# Reshaping a nanobody against IscX

IscX is a small protein involved in iron-sulfur cluster assembly. The site in question joins its C-terminal helix and acidic tail with a nearby loop.

Target sequence: MSLKWVDVQEIAIQLAESHPEVNPLTVSFPKLRGLVMALPEFDDDPARSGEKVLEAIQTLWIEELD

Starting nanobody: EVQLVESGGGLVQAGGSLRLFCAASGFTFSDYIIAWLRQAPGKRREWVALILRSGRTLYADSVKDRFTISRDNAKNTVSLQMNSLKPEDTAIYFCARLLRGGRALWGQGTQVTVSS

The two are predicted to dock like this:
């Protein structure tokens, strides 16, 4: 299964699971992009990681903490 | 109608304290994750603190141990106690309710200015 930038909910779930030590409030967008691209199933164009997509992933990652 | 109104901002000297308040109408704060964000001139809006529905709190590294988010369910308010303020804390502060799907509803903001 391949994971694309638009799969923001699944990305957020996997980030929360694989990086429980990372504070999603403080994570920079360059770091967030790197973490997503390092996910084992991630396979999408790095250029499609726009600010809106990263904002959505960050907010959904925060929601996974609750 | 659902609204968030921030208050308590102002001018304060470095090392001082301020307490911000967020009042909600049209919904119950304890049903949502509530956050404080801030935006300094020329910078992207950043997360400061949040309180989970459970009551657990989380803070950005830059404000940890100086800021405290609290929720008063009886008054349906959320507050941000800001201690040991620094000039870099100068920003417009926004109270926000997280919505499903990675979106947020926030108010108009309240200005905090920390002079040296």

Numbering runs sequentially along each chain, without an antibody scheme. All structures and binding effects here are computed, not measured.

At the start, the binder's Trp47, Leu50 and Leu58 lie against the target's Leu25, while its Ile33, Leu52 and Arg53 meet the target's terminal Asp66. Every swap is made in the binder, and each design is compared with the reference, the best design so far.

## 1. Positions 50 and 53

Would methionine in place of Leu50 and proline in place of Arg53 give a better predicted binder? No, a far worse one, with no reliable pose.

Leu50 rests on the target's Leu25, and Arg53 forms a salt bridge and backbone hydrogen bond with the target's Asp66. Proline has neither the charge nor a backbone NH, a plausible cause, though methionine may contribute.

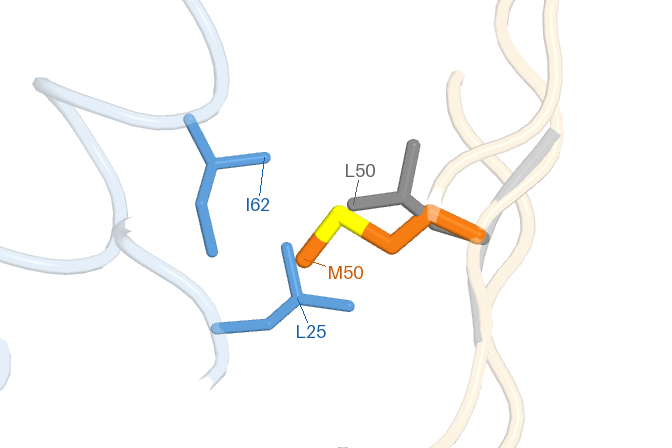
Methionine in place of Leu50, overlaid on the earlier pose near Leu25 and Ile62, with the old side chain gray, the new orange and target residues blue. Here and below, any dashes link polar atoms that lie close in one sampled model; the text follows the consensus of the predictions, so the two can differ.

## 2. Positions 33 and 100

With lysine in place of Ile33 and glycine in place of Arg100, is binding modelled as tighter or looser? Tighter, and this becomes the reference.

In CDR1, Ile33 simply leans on the target's Asp66, whereas lysine hydrogen-bonds to the backbone of the target's Glu63 and Leu65. An amine suits the exposed carbonyls at a helix end. Position 100 stays peripheral, but neighboring Gly101 gains a backbone hydrogen bond to Glu63, so either swap may help.

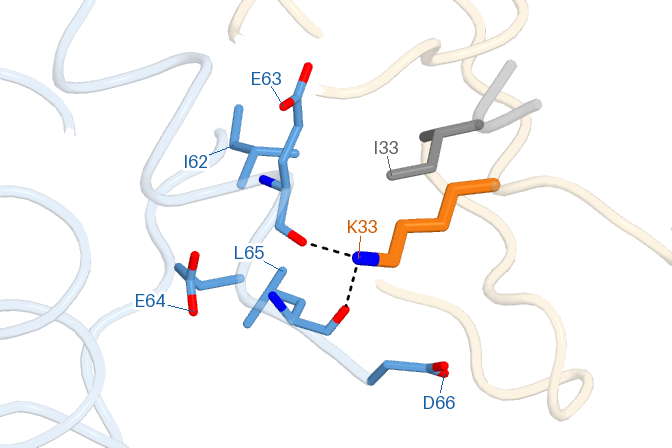
Lysine in place of Ile33, beside target residues Ile62 through Asp66.

## 3. Positions 50 and 103

What should arginine in place of Leu50 and valine in place of Arg103 do to binding? Probably weaken it greatly, as no dependable pose emerges.

Arginine puts a charge where leucine meets the target's nonpolar Leu25, which looks costly. Arg103 only grazes the target's Glu63, but its removal could matter too.

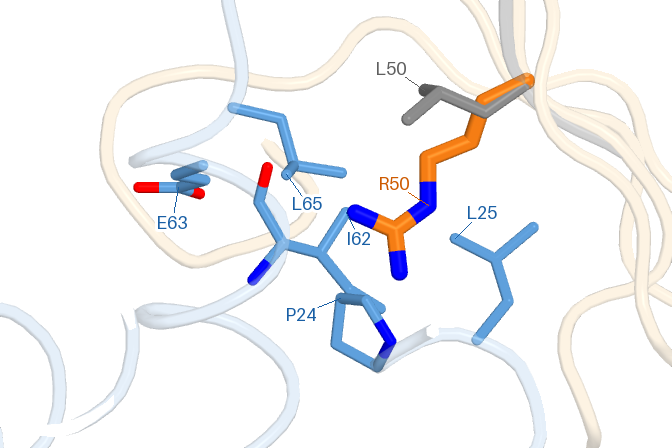
Arginine in place of Leu50, overlaid on the earlier pose near the target's Leu25, Ile62 and Leu65.

## 4. Positions 102 and 103

What is the expected outcome of aspartate in place of Gly102 and glutamine in place of Arg103? Probably diminished binding.

Gly102's backbone hydrogen bond to the target's Glu63 disappears, and neither new residue keeps a stable contact. Together they make CDR3 more negative, which probably suits an acidic helix poorly.

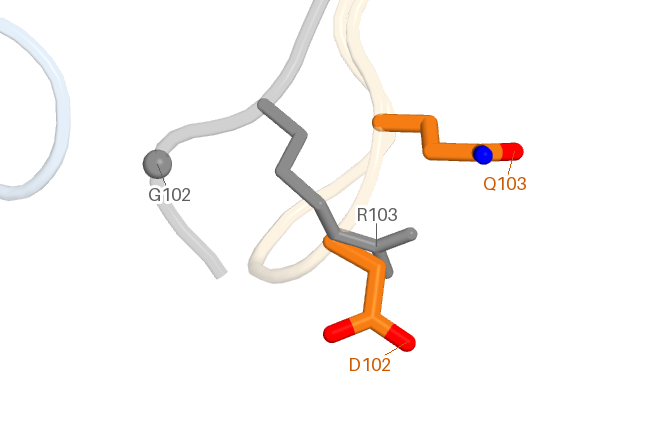
Aspartate in place of Gly102 and glutamine in place of Arg103, with the old binder overlaid on the new pose and no target residue close enough to draw.

## 5. Positions 33, 58 and 100

Would leucine in place of Lys33, phenylalanine in place of Leu58 and arginine in place of Gly100 hurt binding? Yes, they are predicted to hurt badly, leaving the pose uncertain.

Leucine cannot supply Lys33's hydrogen bonds, and phenylalanine brings a rigid ring where Leu58 meets the target's Leu25 and Leu65. With Arg100 also restored, the blame cannot be divided.

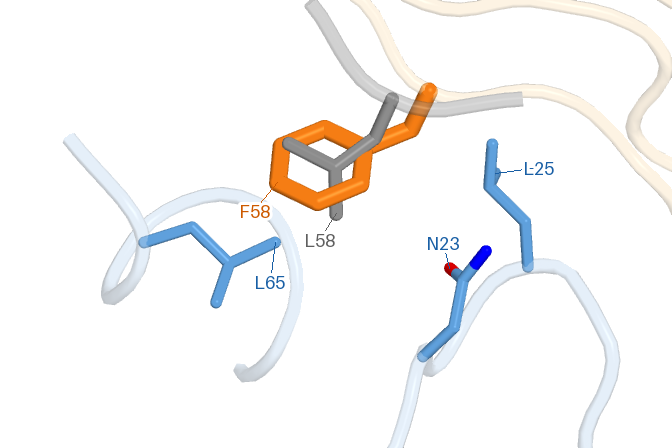
Phenylalanine in place of Leu58, near the target's Asn23, Leu25 and Leu65.

## 6. Positions 50 and 53

Would aspartate in place of Leu50 and lysine in place of Arg53 make a better binder? No, a much worse one is predicted, without a trustworthy pose.

Arg53 now only brushes the target's Asp66, and lysine keeps its charge. Suspicion falls mainly on aspartate, which would set a carboxylate against the target's greasy Leu25.

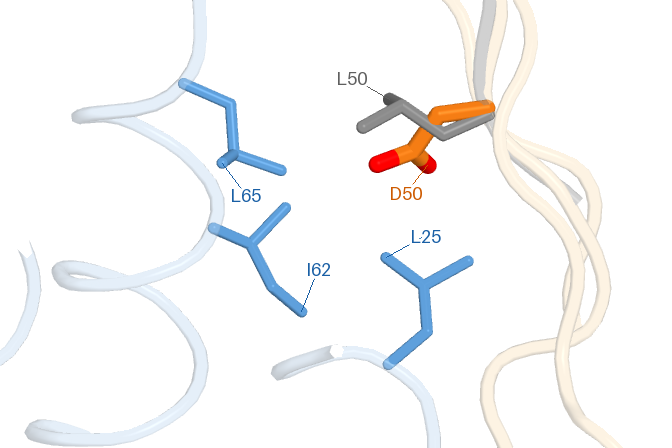
Aspartate in place of Leu50, overlaid on the earlier pose near the target's Leu25, Ile62 and Leu65.

## 7. Position 34

Does methionine in place of Ile34 tighten or loosen predicted binding? Neither, so the reference stands.

Both hydrophobic residues lack a lasting target contact, which fits the indifference of this CDR1 position to the swap.

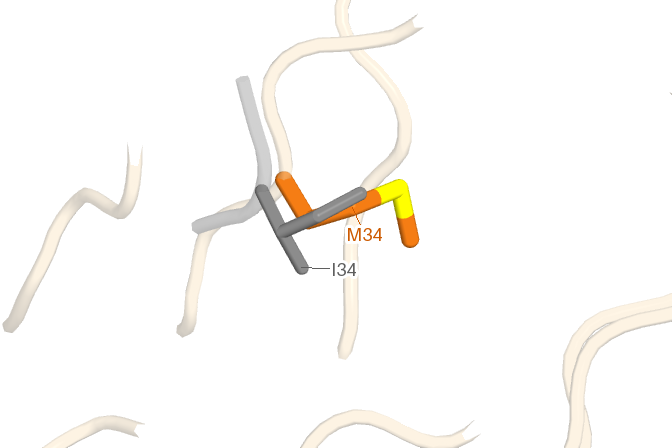
Methionine in place of Ile34, with no target residue close enough to draw.

## 8. Positions 33 and 52

What would you expect from isoleucine in place of Lys33 and aspartate in place of Leu52? Probably far weaker binding, with no settled pose.

Isoleucine gives up lysine's hydrogen bonds, although the starting design docks with it. Aspartate replaces a leucine touching the target's Leu65 and Asp66, and repulsion between the two aspartates may deepen the loss.

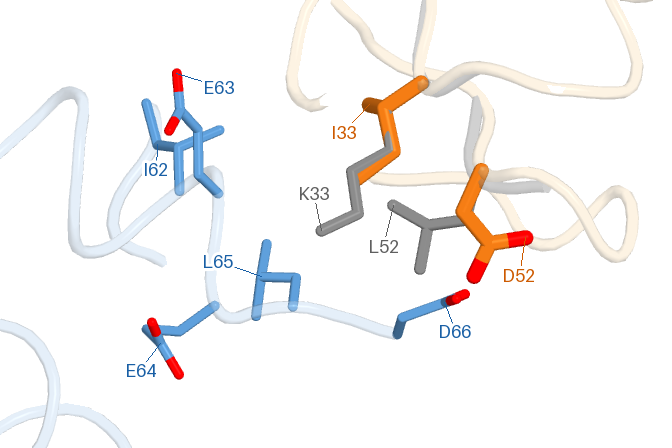
Isoleucine in place of Lys33 and aspartate in place of Leu52, overlaid on the earlier pose beside target residues Ile62 through Asp66.

## 9. Positions 52 and 102

What outcome is expected from threonine in place of Leu52 and alanine in place of Gly102? Probably improved binding, and both swaps carry forward.

Threonine gives up leucine's contact with the target's Leu65 but hydrogen-bonds to Asp66. Where Gly102 offers just a backbone bond to the target's Glu63, alanine nestles against Ala56, Thr59 and Leu60, apparently filling a shallow spot on the helix. The binder's Asp61 also gains a hydrogen bond to the target's Asn23. Neither swap can claim sole credit.

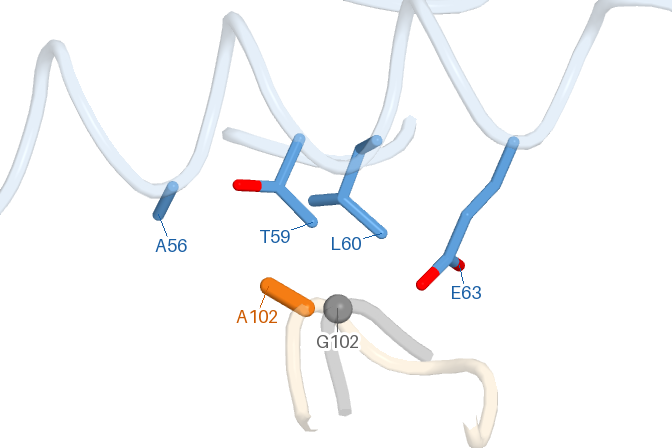
Alanine in place of Gly102, beside the target's Ala56, Thr59, Leu60 and Glu63.

## 10. Positions 59 and 101

Would leucine in place of Tyr59 and isoleucine in place of Gly101 hurt binding? Yes, the predicted loss is large.

Both positions keep their backbone hydrogen bonds, to the target's Asn23 and Glu63 respectively. However, the binder's Thr52 loses its bond to Asp66, and Ala102 leaves the target's Ala56 and Thr59. A branched residue replacing glycine may distort CDR3, though the tyrosine swap could share responsibility.

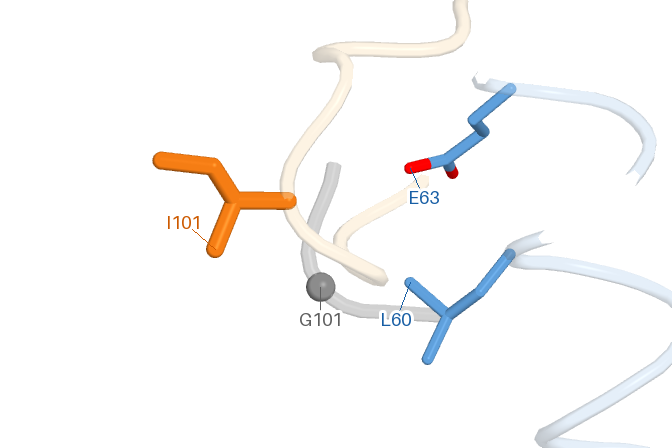
Isoleucine in place of Gly101, near the target's Leu60 and Glu63.

## 11. Position 52

Would glutamine in place of Thr52 give a better binder? No, the prediction is an equivalent one, and threonine stays.

Glutamine still touches the target's Asp66 but makes no hydrogen bond, and the binder's Lys33 loses some packing against Glu63. Threonine's bond therefore seems dispensable.

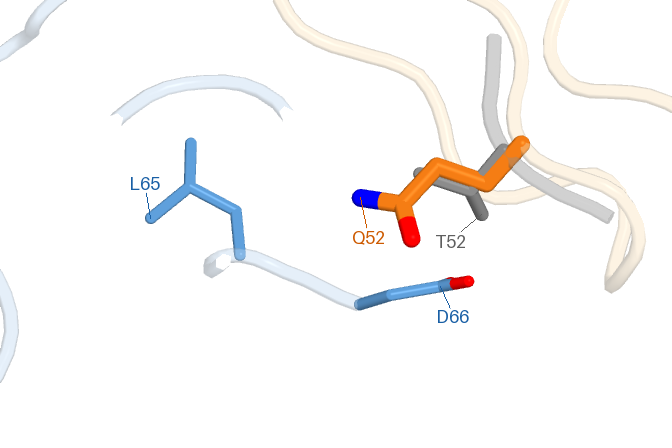
Glutamine in place of Thr52, near the target's Leu65 and Asp66.

## 12. Positions 50, 54 and 58

With glutamate in place of Leu50, alanine in place of Ser54 and phenylalanine in place of Leu58, is predicted binding tighter or looser? Far looser, and no convincing pose forms.

Both leucines touch the target's Leu25, and Leu50 also reaches Ile62, while Ser54 merely skims Asp66. Charge in that nonpolar patch is a likely culprit, but the phenylalanine is also suspect.

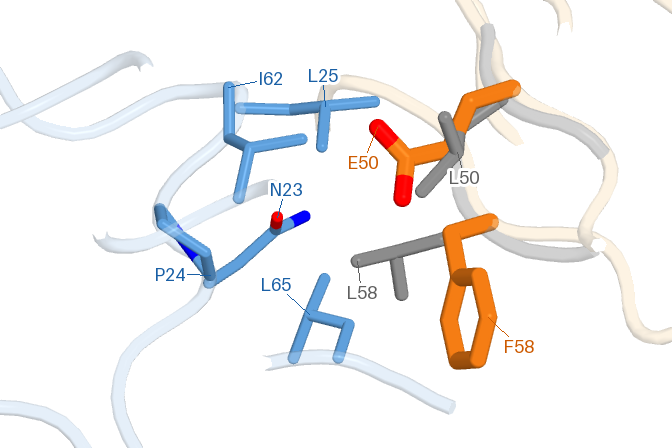
Phenylalanine in place of Leu58 and glutamate in place of Leu50, overlaid on the earlier pose near the target's Asn23, Leu25, Ile62 and Leu65.

## 13. Position 104

What, if anything, should leucine in place of Ala104 do to binding? Probably strengthen it, making this the reference.

Alanine has no steady partner, and leucine only just reaches the target's Thr59. So faint a contact does not explain the gain, which may come from steadying CDR3.

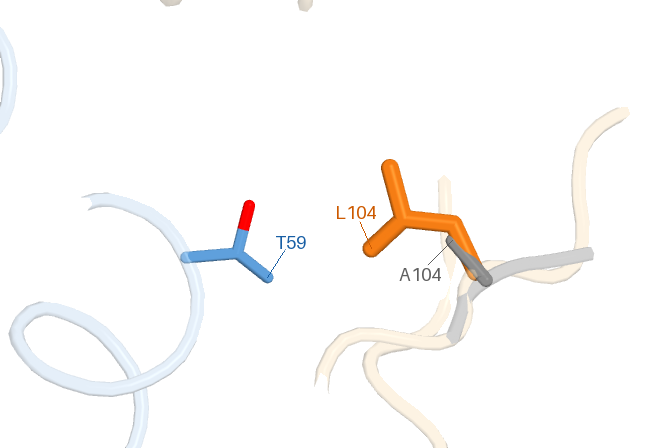
Leucine in place of Ala104, near the target's Thr59.

## 14. Positions 28, 34 and 103

What is expected of serine in place of Thr28, methionine in place of Ile34 and glycine in place of Arg103? Probably reduced binding.

The two CDR1 positions stay clear of the target. Position 103 trades a glancing contact with the target's Glu63 for one with Thr59, while the binder's Ala102 loses Thr59 and Lys33 loses packing on Leu65. Since the methionine alone is neutral earlier, the glycine seems a likelier cause.

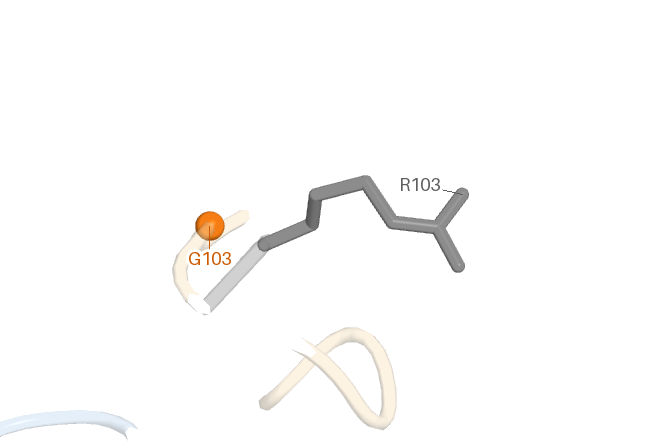
Glycine in place of Arg103, with no target residue close enough to draw.

## 15. Positions 28 and 54

Would serine in place of Thr28 and lysine in place of Ser54 hurt binding? No, likely no real effect, and neither is kept.

Position 28 remains out of contact. Lysine exchanges Ser54's hydrogen bonds to the target's Asp66 for packing and a salt bridge, apparently an even trade.

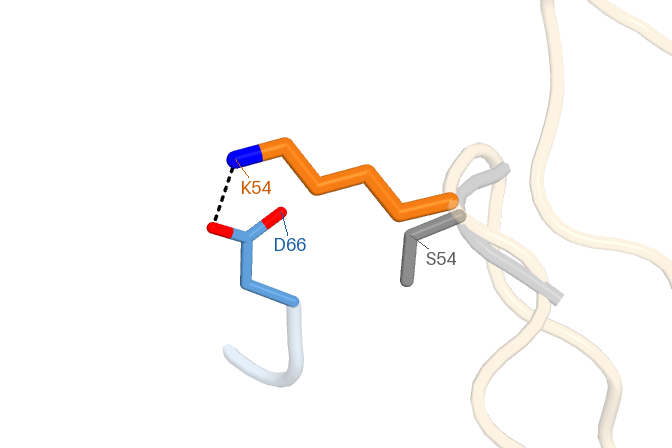
Lysine in place of Ser54, beside the target's Asp66.

## 16. Position 103

Would glycine in place of Arg103, by itself, give a better binder? No, a worse one is predicted.

The light contact with the target's Glu63 vanishes and Ala102 again leaves the target's Thr59, although the binder's Leu99 gains a backbone bond to Glu63. Arginine may help by attracting the acidic helix or by limiting loop flexibility.

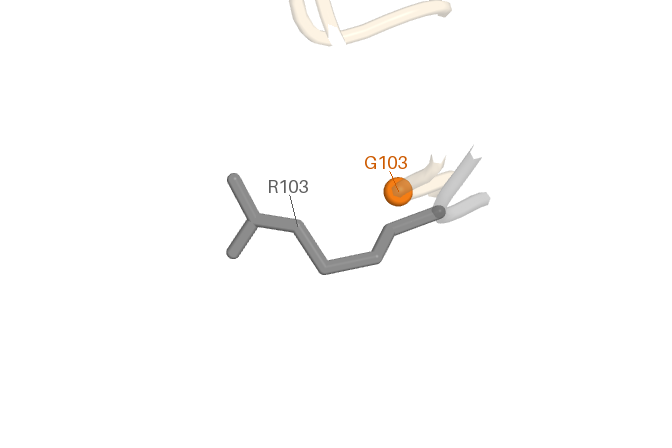
Glycine in place of Arg103, with no target residue near enough to show.

## 17. Positions 29, 54 and 57

Do valine in place of Phe29, lysine in place of Ser54 and isoleucine in place of Thr57 tighten or loosen modelled binding? They tighten it, and all three enter the reference.

None holds a stable target contact, and Ser54's bonds to the target's Asp66 are gone. The binder's Arg56 now rests on Asp66, while Leu58 leaves the target's Asn23. A shift in CDR2 is possible, but these contacts leave the gain unexplained.

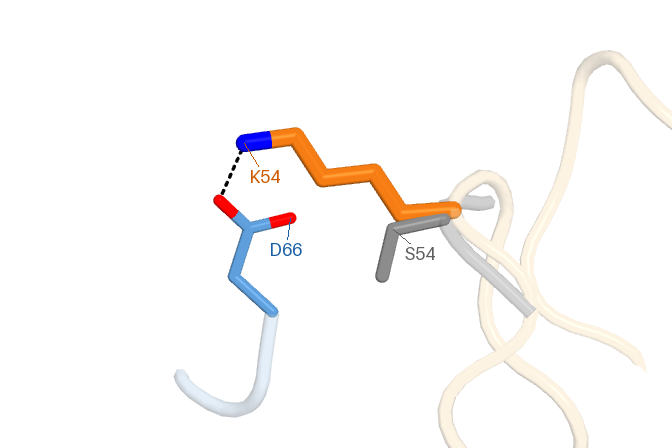
Lysine in place of Ser54, near the target's Asp66.

## 18. Position 56

What would serine in place of Arg56 be expected to do to binding? Probably nothing, so arginine remains.

Serine replaces packing on the target's Asp66 with a hydrogen bond to its backbone. The binder's Leu58 and Asp61 also regain contacts with the target's Asn23, perhaps offsetting the lost charge.

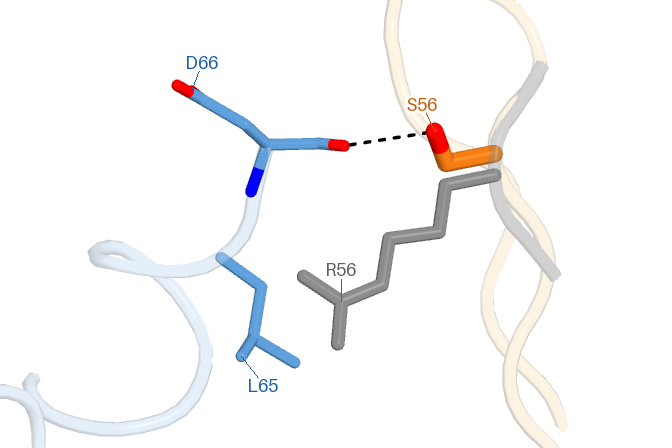
Serine in place of Arg56, near the target's Leu65 and Asp66.

## 19. Position 58

What is the expected outcome of histidine in place of Leu58? Probably improved binding, and the swap is kept.

Histidine preserves packing on the target's Leu25 and Leu65 and adds a hydrogen bond to Asp66's backbone, which neither leucine nor phenylalanine can offer. That dual character plausibly suits the edge of a nonpolar patch. The binder's Leu50 shifts from Leu25 to Leu65, Asp61 bonds to the target's Asn23, and Lys33 loses packing on Glu63.

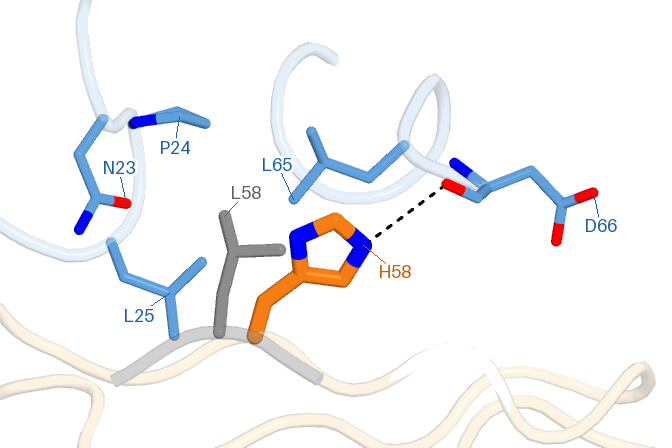
Histidine in place of Leu58, among the target's Asn23, Leu25, Leu65 and Asp66.

## What IscX wants from a binder

The last design is the best overall, with a confidently modelled interface and far better predicted binding than the start. It carries Val29, Lys33, Thr52, Lys54, Ile57, His58, Gly100, Ala102 and Leu104.

Final sequence: EVQLVESGGGLVQAGGSLRLFCAASGFTVSDYKIAWLRQAPGKRREWVALITRKGRIHYADSVKDRFTISRDNAKNTVSLQMNSLKPEDTAIYFCARLLGGARLLWGQGTQVTVSS

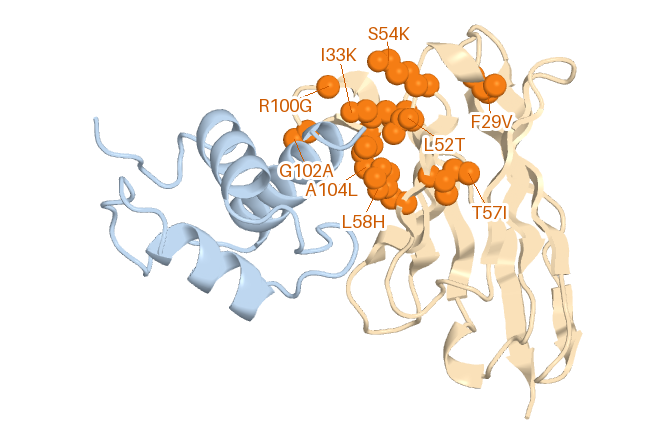
The final complex, with the target pale blue, the binder pale orange and side chains differing from the start as orange spheres.

The predictions favor covering the target's Leu25, Ile62 and Leu65 with hydrophobic or aromatic side chains, here Trp47, Leu50 and His58. At the helix end and tail they favor hydrogen-bond donors and positive charge: the binder's Lys33 and His58 bond to backbone, while Thr52, Lys54 and Arg56 surround Asp66, with Lys54 forming a salt bridge in the final model. Positions 52, 54 and 56 tolerate other polar residues.

Along the target's helix, the favored CDR3 keeps Gly101 and Ala102 small and backbone-bonded to Glu63, followed by Arg103 and Leu104. The binder's unchanged Tyr59 and Asp61 hold the target's loop at Asn23 and Thr26, and its Arg44 meets the target's Phe29 and Glu51.

The predictions argue against glycine at binder position 103. Less certainly, since these swaps come in combination, they disfavor replacing Leu50, especially with a charge, acids at 52 or 102, phenylalanine at 58, bulk at 101 and a nonpolar residue at 33.